# Editing a helical minibinder against GTP pyrophosphokinase

The starting design is a 70-residue minibinder that lays two helices across a gammaproteobacterial GTP pyrophosphokinase, possibly a single domain of it.

Target: MVVEGVDNLMTHLARCCQPIPGDEIRGYITQGRGISVHRSDCEQLEELSLHAPERIIDTVWGSGFVGSYLLTVRVEAMERSGLLKDITTLLANEKVKVASMKSRSDYKRQIIIMDFDLEVNNVEALARVSKRIEQIKDVMLVKRLG

Starting design: NVEGLIRAIEKQIEILEQRLRYRKEDLKYFEEQAKKNPEYRIIAEEVKKLIRRLRRRLRKLRRLLKALEA

Modelled complex:
């Protein structure tokens, strides 16, 4: 992650939008000369920009940076035998690690809602995995939280 | 009316029992996979939590049904 003009600033990824490589990003200068990095479409960053537009700075992802990034993907699906197995088999085939999972039922719609905390390398990997999860039988919706 | 409420609770119990069967199948699968590949342990543990929540919900509904039928 690279910020124009200063190499000594502490940067961190904002928890509210969980940016990953390939996302369009902007930085917000915090108290103490740190920078929080947000997605350009982040609602919390929009609020910050209304109150302190001078603290918004251009940021880009650093070159040659490699790593895994945590984000949450919500999957909504009709309940069936083997549903979770099919999703996790696909994630394993794509080499995407599941850091955690939570689920709940929506009784009115008779579906299960599963939130997966995934480790992905970039937005292209996320898009590929998300599209393939959507193709699994009985999966109705796949969306990124944040 | 009480009879309609009883039928609704009975239907919900059937749905949750089916979901519990699915999660028990999942647990058997993921515990077996975790023997070969420890990363599946995370998923198996989350499935155990889902099973516990389903069992708690089933117990509450069964108690309510029993009270309404008395």
């Amino acid at each position: 992650m690279v910020v124009e003009g200063v190499d000594n600033l502490m940067t961190h990824l904002a928890r509210c939008c969980q940016p990953i490589p390939g996302d369009e990003i902007r930085g917000y200068i915090t108290q103490g000369r740190g920078i929080s990095v947000h997605r350009s479409d982040c609602e919390q960053l929009e609020e910050l920009s209304l109150h302190a537009p001078e603290r918004i700075i251009d940021t880009v992802w650093g070159s040659g940076f490699v790593g895994s990034y945590l984000l949450t993907v919500r999957v909504e699906a009709m309940e069936r035998s083997g549903l979770l197995k099919d999703i996790t088999t696909l994630l394993a085939n794509e080499k995407v690690k599941v850091a955690s999972m939570k689920s709940r039922s929506d009784y009115k719609r008779q579906i299960i809602i599963m939130d997966f905390d995934l480790e992905v390398n970039n937005v292209e990997a996320l898009a590929r995995v998300s599209k393939r999860i959507e193709q699994i039988k009985d999966v109705m919706l796949v969306k990124r939280l944040g | 009316n009480v009879e309609g409420l009883i039928r609704a609770i009975e239907k919900q119990i059937e749905i949750l029992e089916q979901r519990l069967r699915y999660r028990k199948e999942d647990l058997k699968y993921f515990e077996e996979q975790a023997k070969k590949n420890p990363e599946y342990r995370i998923i198996a543990e989350e499935v155990k939590k889902l099973i516990r929540r389903l069992r708690r919900r089933l117990r509450k509904l069964r108690r309510l049904l029993k009270a309404l039928e008395a």

On the binder's first helix, L16 meets target Y107, while R19, Y22, R23 and E25 engage the target loop from E79 to S81. Binder D26, Y29 and F30, with I43 from the second helix, cover the target helix carrying L84, K85 and T88. Farther along the second helix, E46, L50 and R53 face the target strand at M101 and S103. Throughout, residues numbered 79 or higher are the target's, and the rest are the binder's.

Every structure here is predicted, and every outcome is computed from those structures rather than measured. Each mutant is built from, and compared with, the best design so far, called the reference.

## K to R at position 49, L to I at position 54

Neither K49 nor L54 holds a steady target contact, so can arginine and isoleucine matter here? The modelled interaction gets stronger, and this mutant becomes the reference. R49 grazes M101, I54 makes no lasting contact, and I42 now meets S100. A shift of the second helix may be responsible.

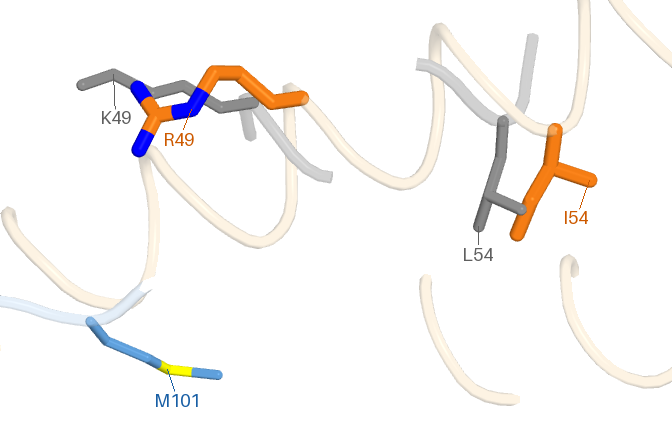
K to R at position 49 and L to I at position 54 with target M101, showing old side chains gray, new ones orange and target residues blue. The close-ups each come from a single predicted structure, whose polar contacts are dashed; the text counts only contacts that most of the models share.

## E to R at position 46, R to S at position 53

E46 lies against M101 and K102, and both it and R53 hydrogen-bond to S103. What happens with arginine at 46 and serine at 53? The modelled interaction becomes far weaker, and the reference stays. The mutant cannot be placed reliably. Arginine may be repelled near K102, or serine may be too short to reach the strand.

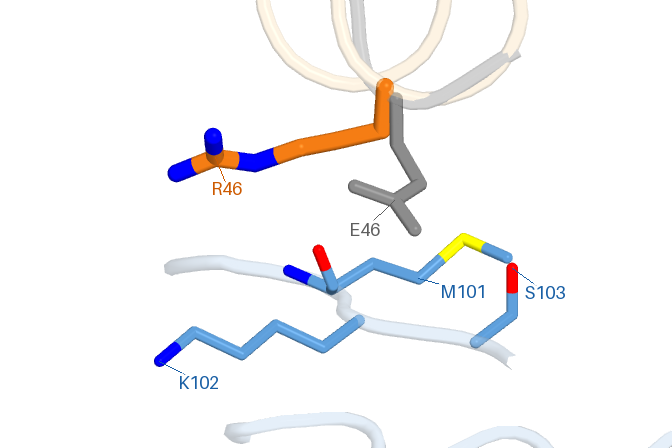
E to R at position 46, overlaid on the reference pose, with target M101, K102 and S103.

## Y to W at position 29, E to Y at position 46

Y29 rests on K85, and E46 on the strand. Is there room for tryptophan and tyrosine, respectively? The modelled interaction weakens, so both edits are dropped. The new residues keep their predecessors' contacts, including hydrogen bonds to S103, but I42 loses S100 and L50 loses S103. Added bulk may nudge the helix away.

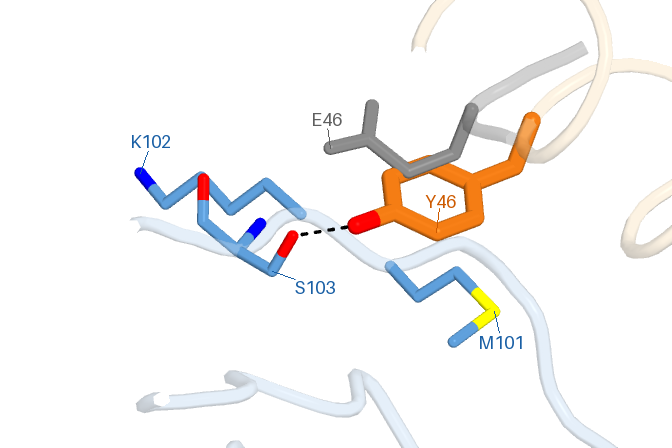
E to Y at position 46, with target M101, K102 and S103.

## Q to E at position 12, L to M at position 50

Q12 brushes Y107, and L50 sits against S103. How do glutamate and methionine compare? They strengthen the modelled interaction and are carried forward. E12 still only brushes Y107, while M50 also reaches I112 and R53 adds a hydrogen bond to S103. Flexible methionine plausibly fits the strand surface better.

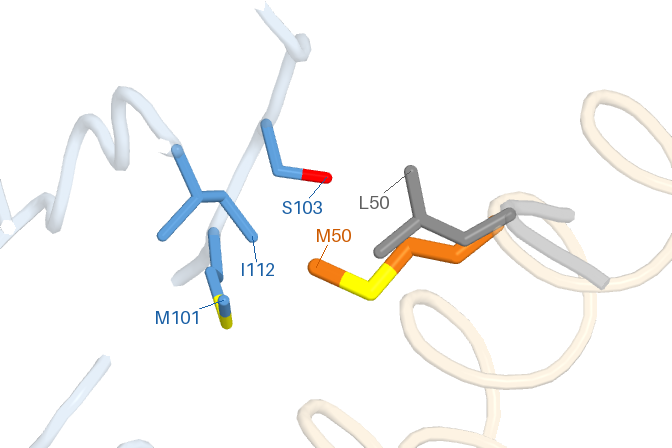
L to M at position 50, with target M101, S103 and I112.

## E to Q at position 12, L to I at position 16

E12 skims Y107, and L16 leans on it. What if glutamine returns at 12 and isoleucine takes 16? The modelled interaction holds level, and the reference stands. Q12 skims Y107 and Q110, while I16 and now R57 contact Y107. This hints that methionine drove the previous gain.

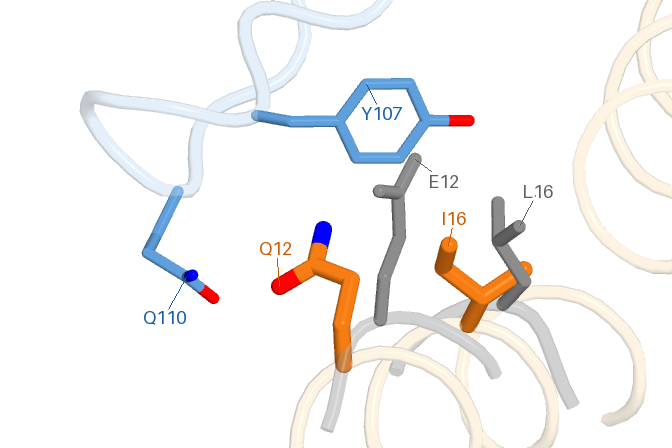
L to I at position 16 and E to Q at position 12, with target Y107 and Q110.

## L to V at position 16, E to S at position 39

L16 contacts Y107, and E39, on the second helix, contacts K97. What does shortening them to valine and serine do? Predicted strength hardly moves, and neither edit is kept. Both contacts vanish, but R19 hydrogen-bonds to Q110 and R57 reaches Y107, perhaps compensating.

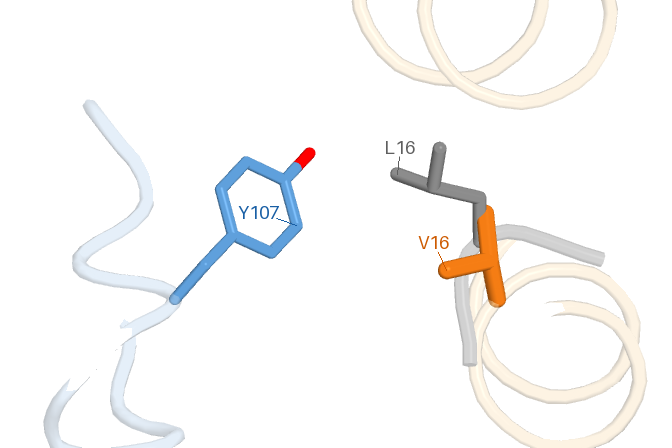
L to V at position 16, with target Y107.

## L to A at position 16, Y to L at position 29

Suppose alanine replaces L16 beside Y107, and leucine replaces Y29 beside K85: what follows? The modelled interaction is much the same, so the reference remains. A16 lets go of Y107, which R57 picks up, and R19 trades packing against Q110 for a hydrogen bond. L29 keeps K85, suggesting that this contact needs no ring.

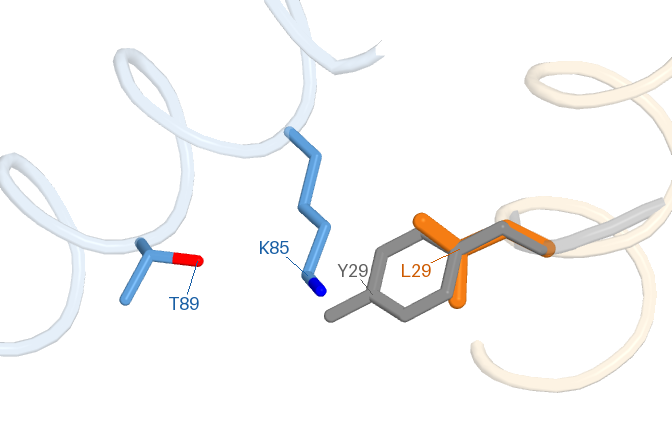
Y to L at position 29, with target K85 and T89.

## R to L at position 19, Y to W at position 22

R19 touches E79, Y107 and Q110, hydrogen-bonding to the Q110 backbone, while Y22 covers E79, R80 and S81. How do leucine and tryptophan fare there? The modelled interaction grows stronger, giving a new reference. L19 keeps E79 and Y107, and W22 spans the same loop. E12 gains K108, and I54 and R57 gain Y107, although E25 loses its hydrogen bond to S81. Closer packing around Y107 may outweigh the lost bonds.

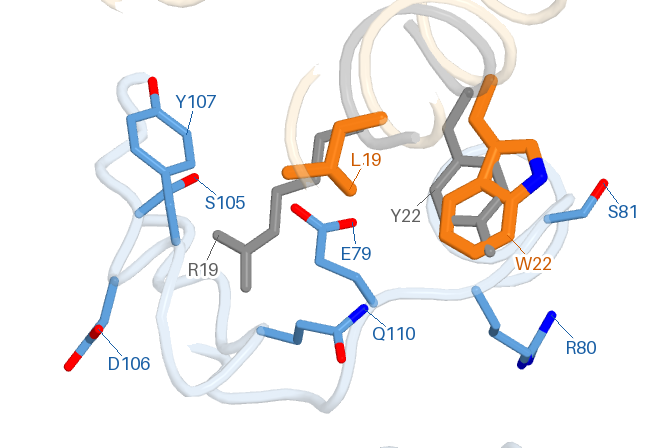
R to L at position 19 and Y to W at position 22, with target residues including E79, R80, S81 and Y107.

## I to T at position 15, D to V at position 26

On the first helix, I15 meets Q110 and D26 grazes L84. What comes of threonine at 15 and valine at 26? The modelled interaction is much weaker, with no dependable pose, and the mutant is discarded. These modest contacts do not explain so large a loss.

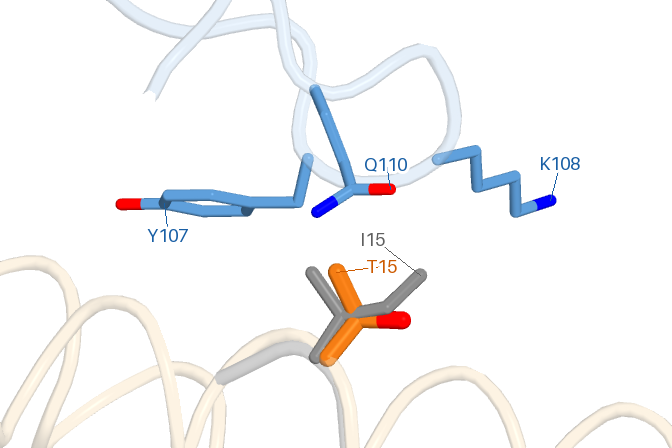
I to T at position 15, overlaid on the reference pose, with target Y107, K108 and Q110.

## L to T at position 19, E to T at position 39

L19 contacts E79 and Y107, and E39 contacts K97. Does threonine at both sites make a difference? Hardly any in predicted strength, so the reference holds. T19 only grazes E79, and T39 moves to V98. L84 loses I43 but gains R23, D26 and M50, which may balance the losses.

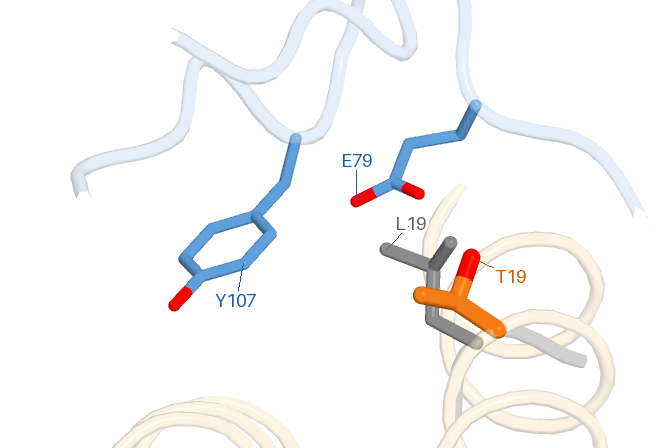
L to T at position 19, with target E79 and Y107.

## I to G at position 15, E to M at position 25

I15 rests on Q110, and E25 brushes S81. What do glycine and methionine bring? The modelled interaction stays comparable, and neither is adopted. G15 scarcely reaches Q110, M25 has no steady partner, and R57 approaches the similarly charged K108. Since I15 seems dispensable, suspicion for the earlier collapse falls on valine at 26, though it is never tested alone.

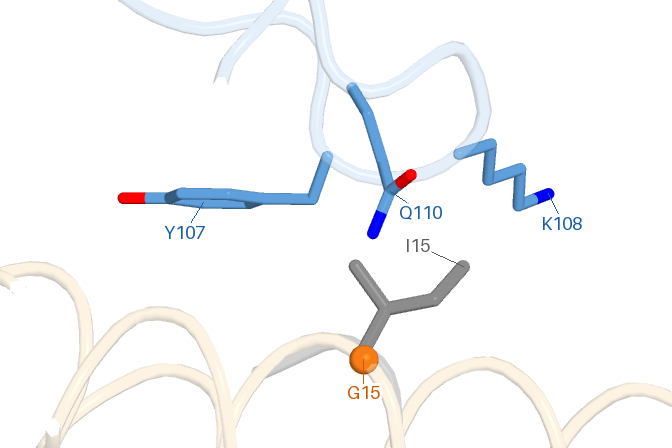
I to G at position 15, with target Y107, K108 and Q110.

## W to Y at position 22, R to Y at position 57

W22 spans E79 to S81, and R57 lies against Y107. Where does tyrosine at both positions leave the design? About level in predicted strength, with the reference retained. Y22 keeps R80 and S81, Y57 keeps Y107, and E25 regains its hydrogen bond to S81. Either ring appears to suit the loop.

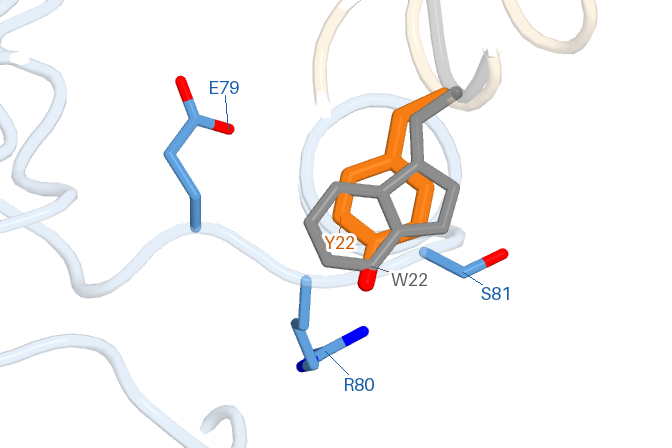
W to Y at position 22, with target E79, R80 and S81.

## R to Y at position 23, E to Y at position 39

R23 forms a salt bridge with E79, and E39 meets K97. What if both become tyrosine? The modelled interaction is essentially unchanged, as is the reference. Y39 keeps K97, and M50 loses I112. Y23 presses against E79 and hydrogen-bonds to it, probably standing in for the salt bridge.

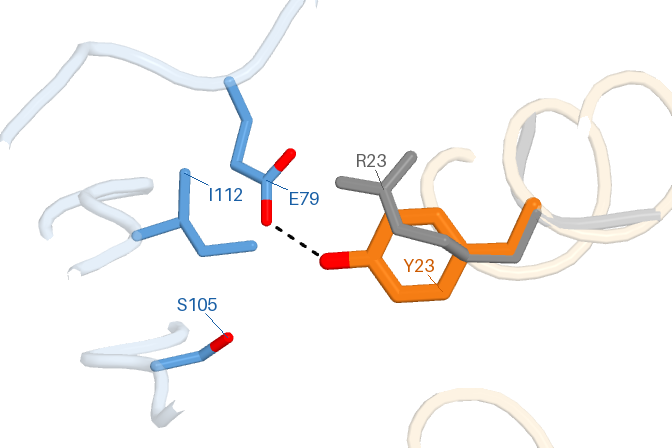
R to Y at position 23, with target E79, S105 and I112.

## Y to A at position 40, V to F at position 47

On the second helix, Y40 skims T88 and A92, and V47 skims L84. How does the interface take alanine at 40 and phenylalanine at 47? The modelled interaction gets weaker, and the edits are set aside. A40 loses touch. F47 and M50 take over L84 from F30 and I43, and F30 gains K85. The new ring may crowd this nonpolar patch, though losing Y40 could also contribute.

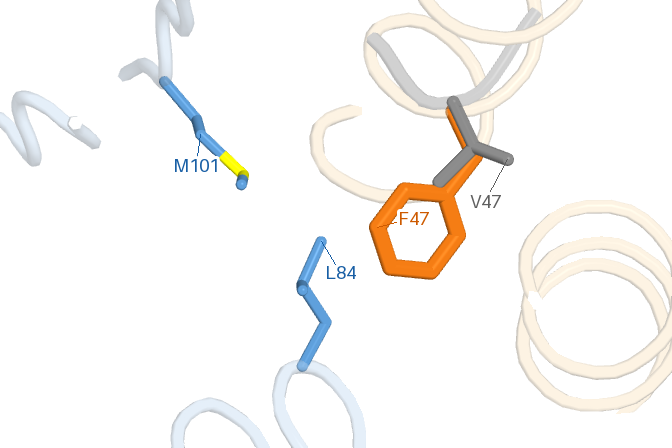
V to F at position 47, with target L84 and M101.

## E to Y at position 12, R to Y at position 23

E12 touches K108, and R23 pairs with E79. What do tyrosines do here? Predicted strength stays similar, so neither goes forward. Y12 meets Y107 and K108, Y23 again hydrogen-bonds to E79, and I43 gains V98. M50 leaves I112 and R57 leaves Y107, possibly cancelling the gains.

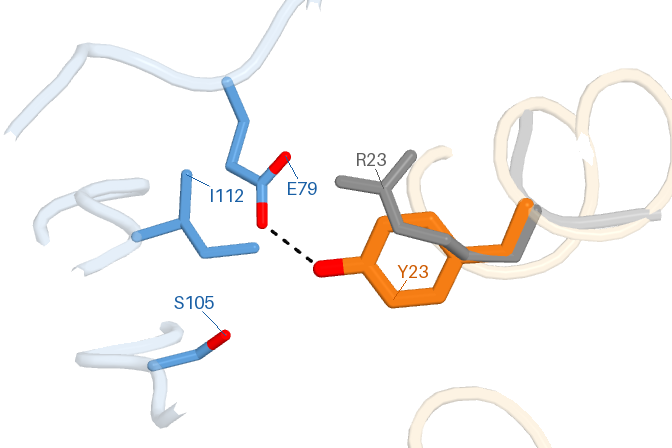
R to Y at position 23, with target E79, S105 and I112.

## M to I at position 50, I to M at position 54

M50 contacts I112, and I54 contacts Y107. What if they swap side chains? The modelled interaction barely changes, and the reference continues. I50 lightly touches S103 and I112, M54 keeps Y107, and E46 loses its packing against S103. Both sites seem to tolerate different nonpolar shapes.

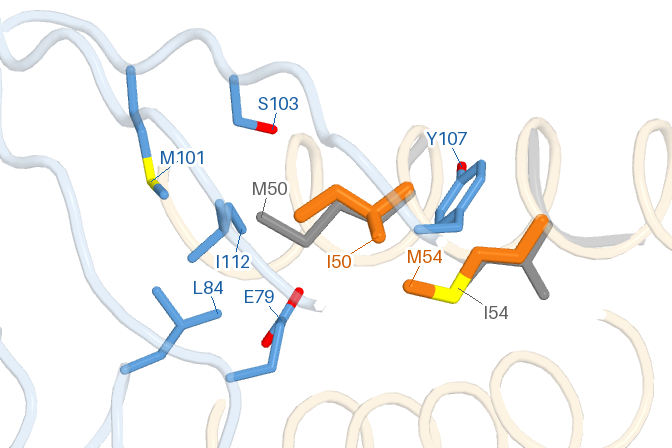
M to I at position 50 and I to M at position 54, with target residues including S103, Y107 and I112.

## L to F at position 19, E to K at position 25

L19 sits against E79 and Y107, while E25 grazes S81. Do phenylalanine and lysine shift the balance? The modelled interaction remains about even, and neither is retained. F19 adds Q110, and K25 still grazes S81, perhaps too loosely for the charge reversal to matter.

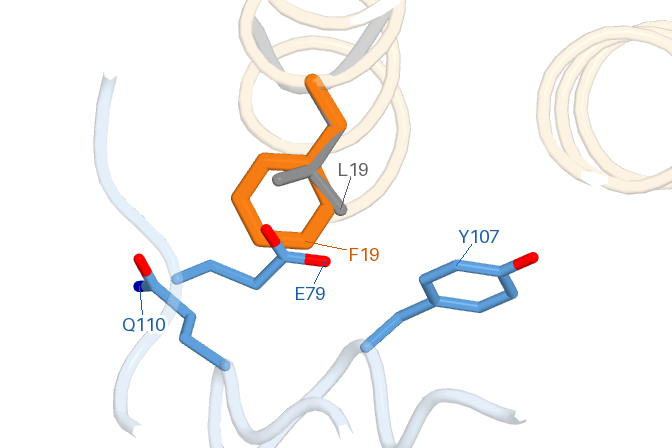
L to F at position 19, with target E79, Y107 and Q110.

## L to F at position 16, E to Q at position 39

L16 meets Y107, and E39 meets K97. What follows from phenylalanine and glutamine? Predicted strength roughly matches the reference, which stays. F16 holds Y107, Q39 brushes K97 and V98, E12 loses K108, and I54 loses Y107. These contacts appear to be negotiable.

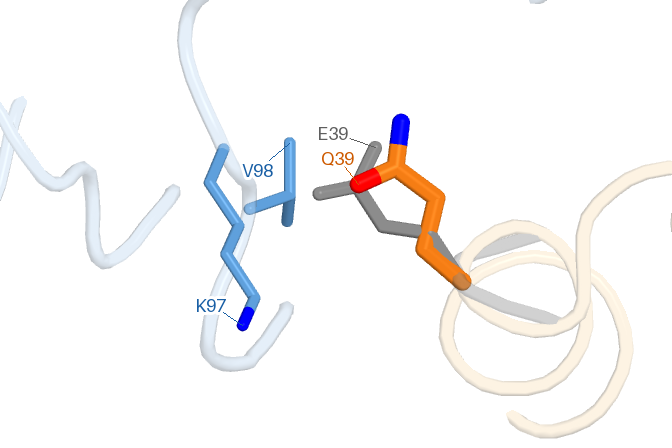
E to Q at position 39, with target K97 and V98.

## The resulting design and what the target wants

The best design carries E12, L19, W22, R49, M50 and I54. Its modelled interaction is far stronger than the starting design's, and its interface is confidently predicted.

Final design: NVEGLIRAIEKEIEILEQLLRWRKEDLKYFEEQAKKNPEYRIIAEEVKRMIRRIRRRLRKLRRLLKALEA

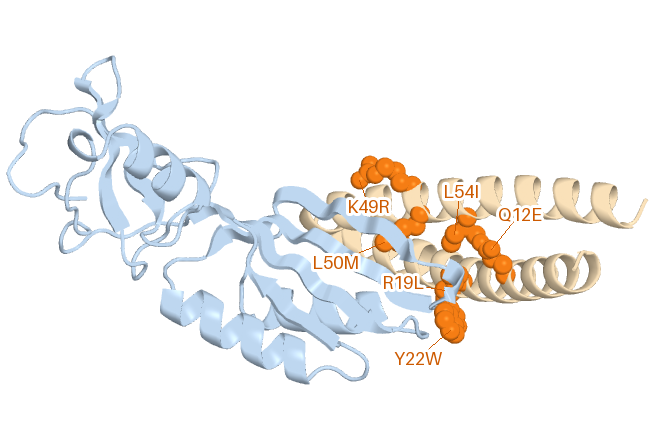
The final complex, with the target pale blue, the binder pale orange and the changed side chains as orange spheres.

Along the target strands, the predictions favor binder E46 and R53 hydrogen-bonding to S103, with nonpolar I42 over V98 to S100 and a residue such as methionine at 50 near I112. Binder F30 and I43 supply nonpolar cover for L84 and T88. At the target loop, the predictions favor an aromatic ring at 22, a salt bridge or hydrogen bond from 23 to E79, and probably an uncharged residue at 19. Positions 16, 54 and 57 share Y107 and accept varied side chains, as do 12, 25 and 39.

The predictions disfavor replacing E46 and R53 together, enlarging 29 and 46 together, pairing a ring at 47 with alanine at 40, and pairing valine at 26 with threonine at 15. Because the edits come in pairs, credit or blame for any single residue remains an inference.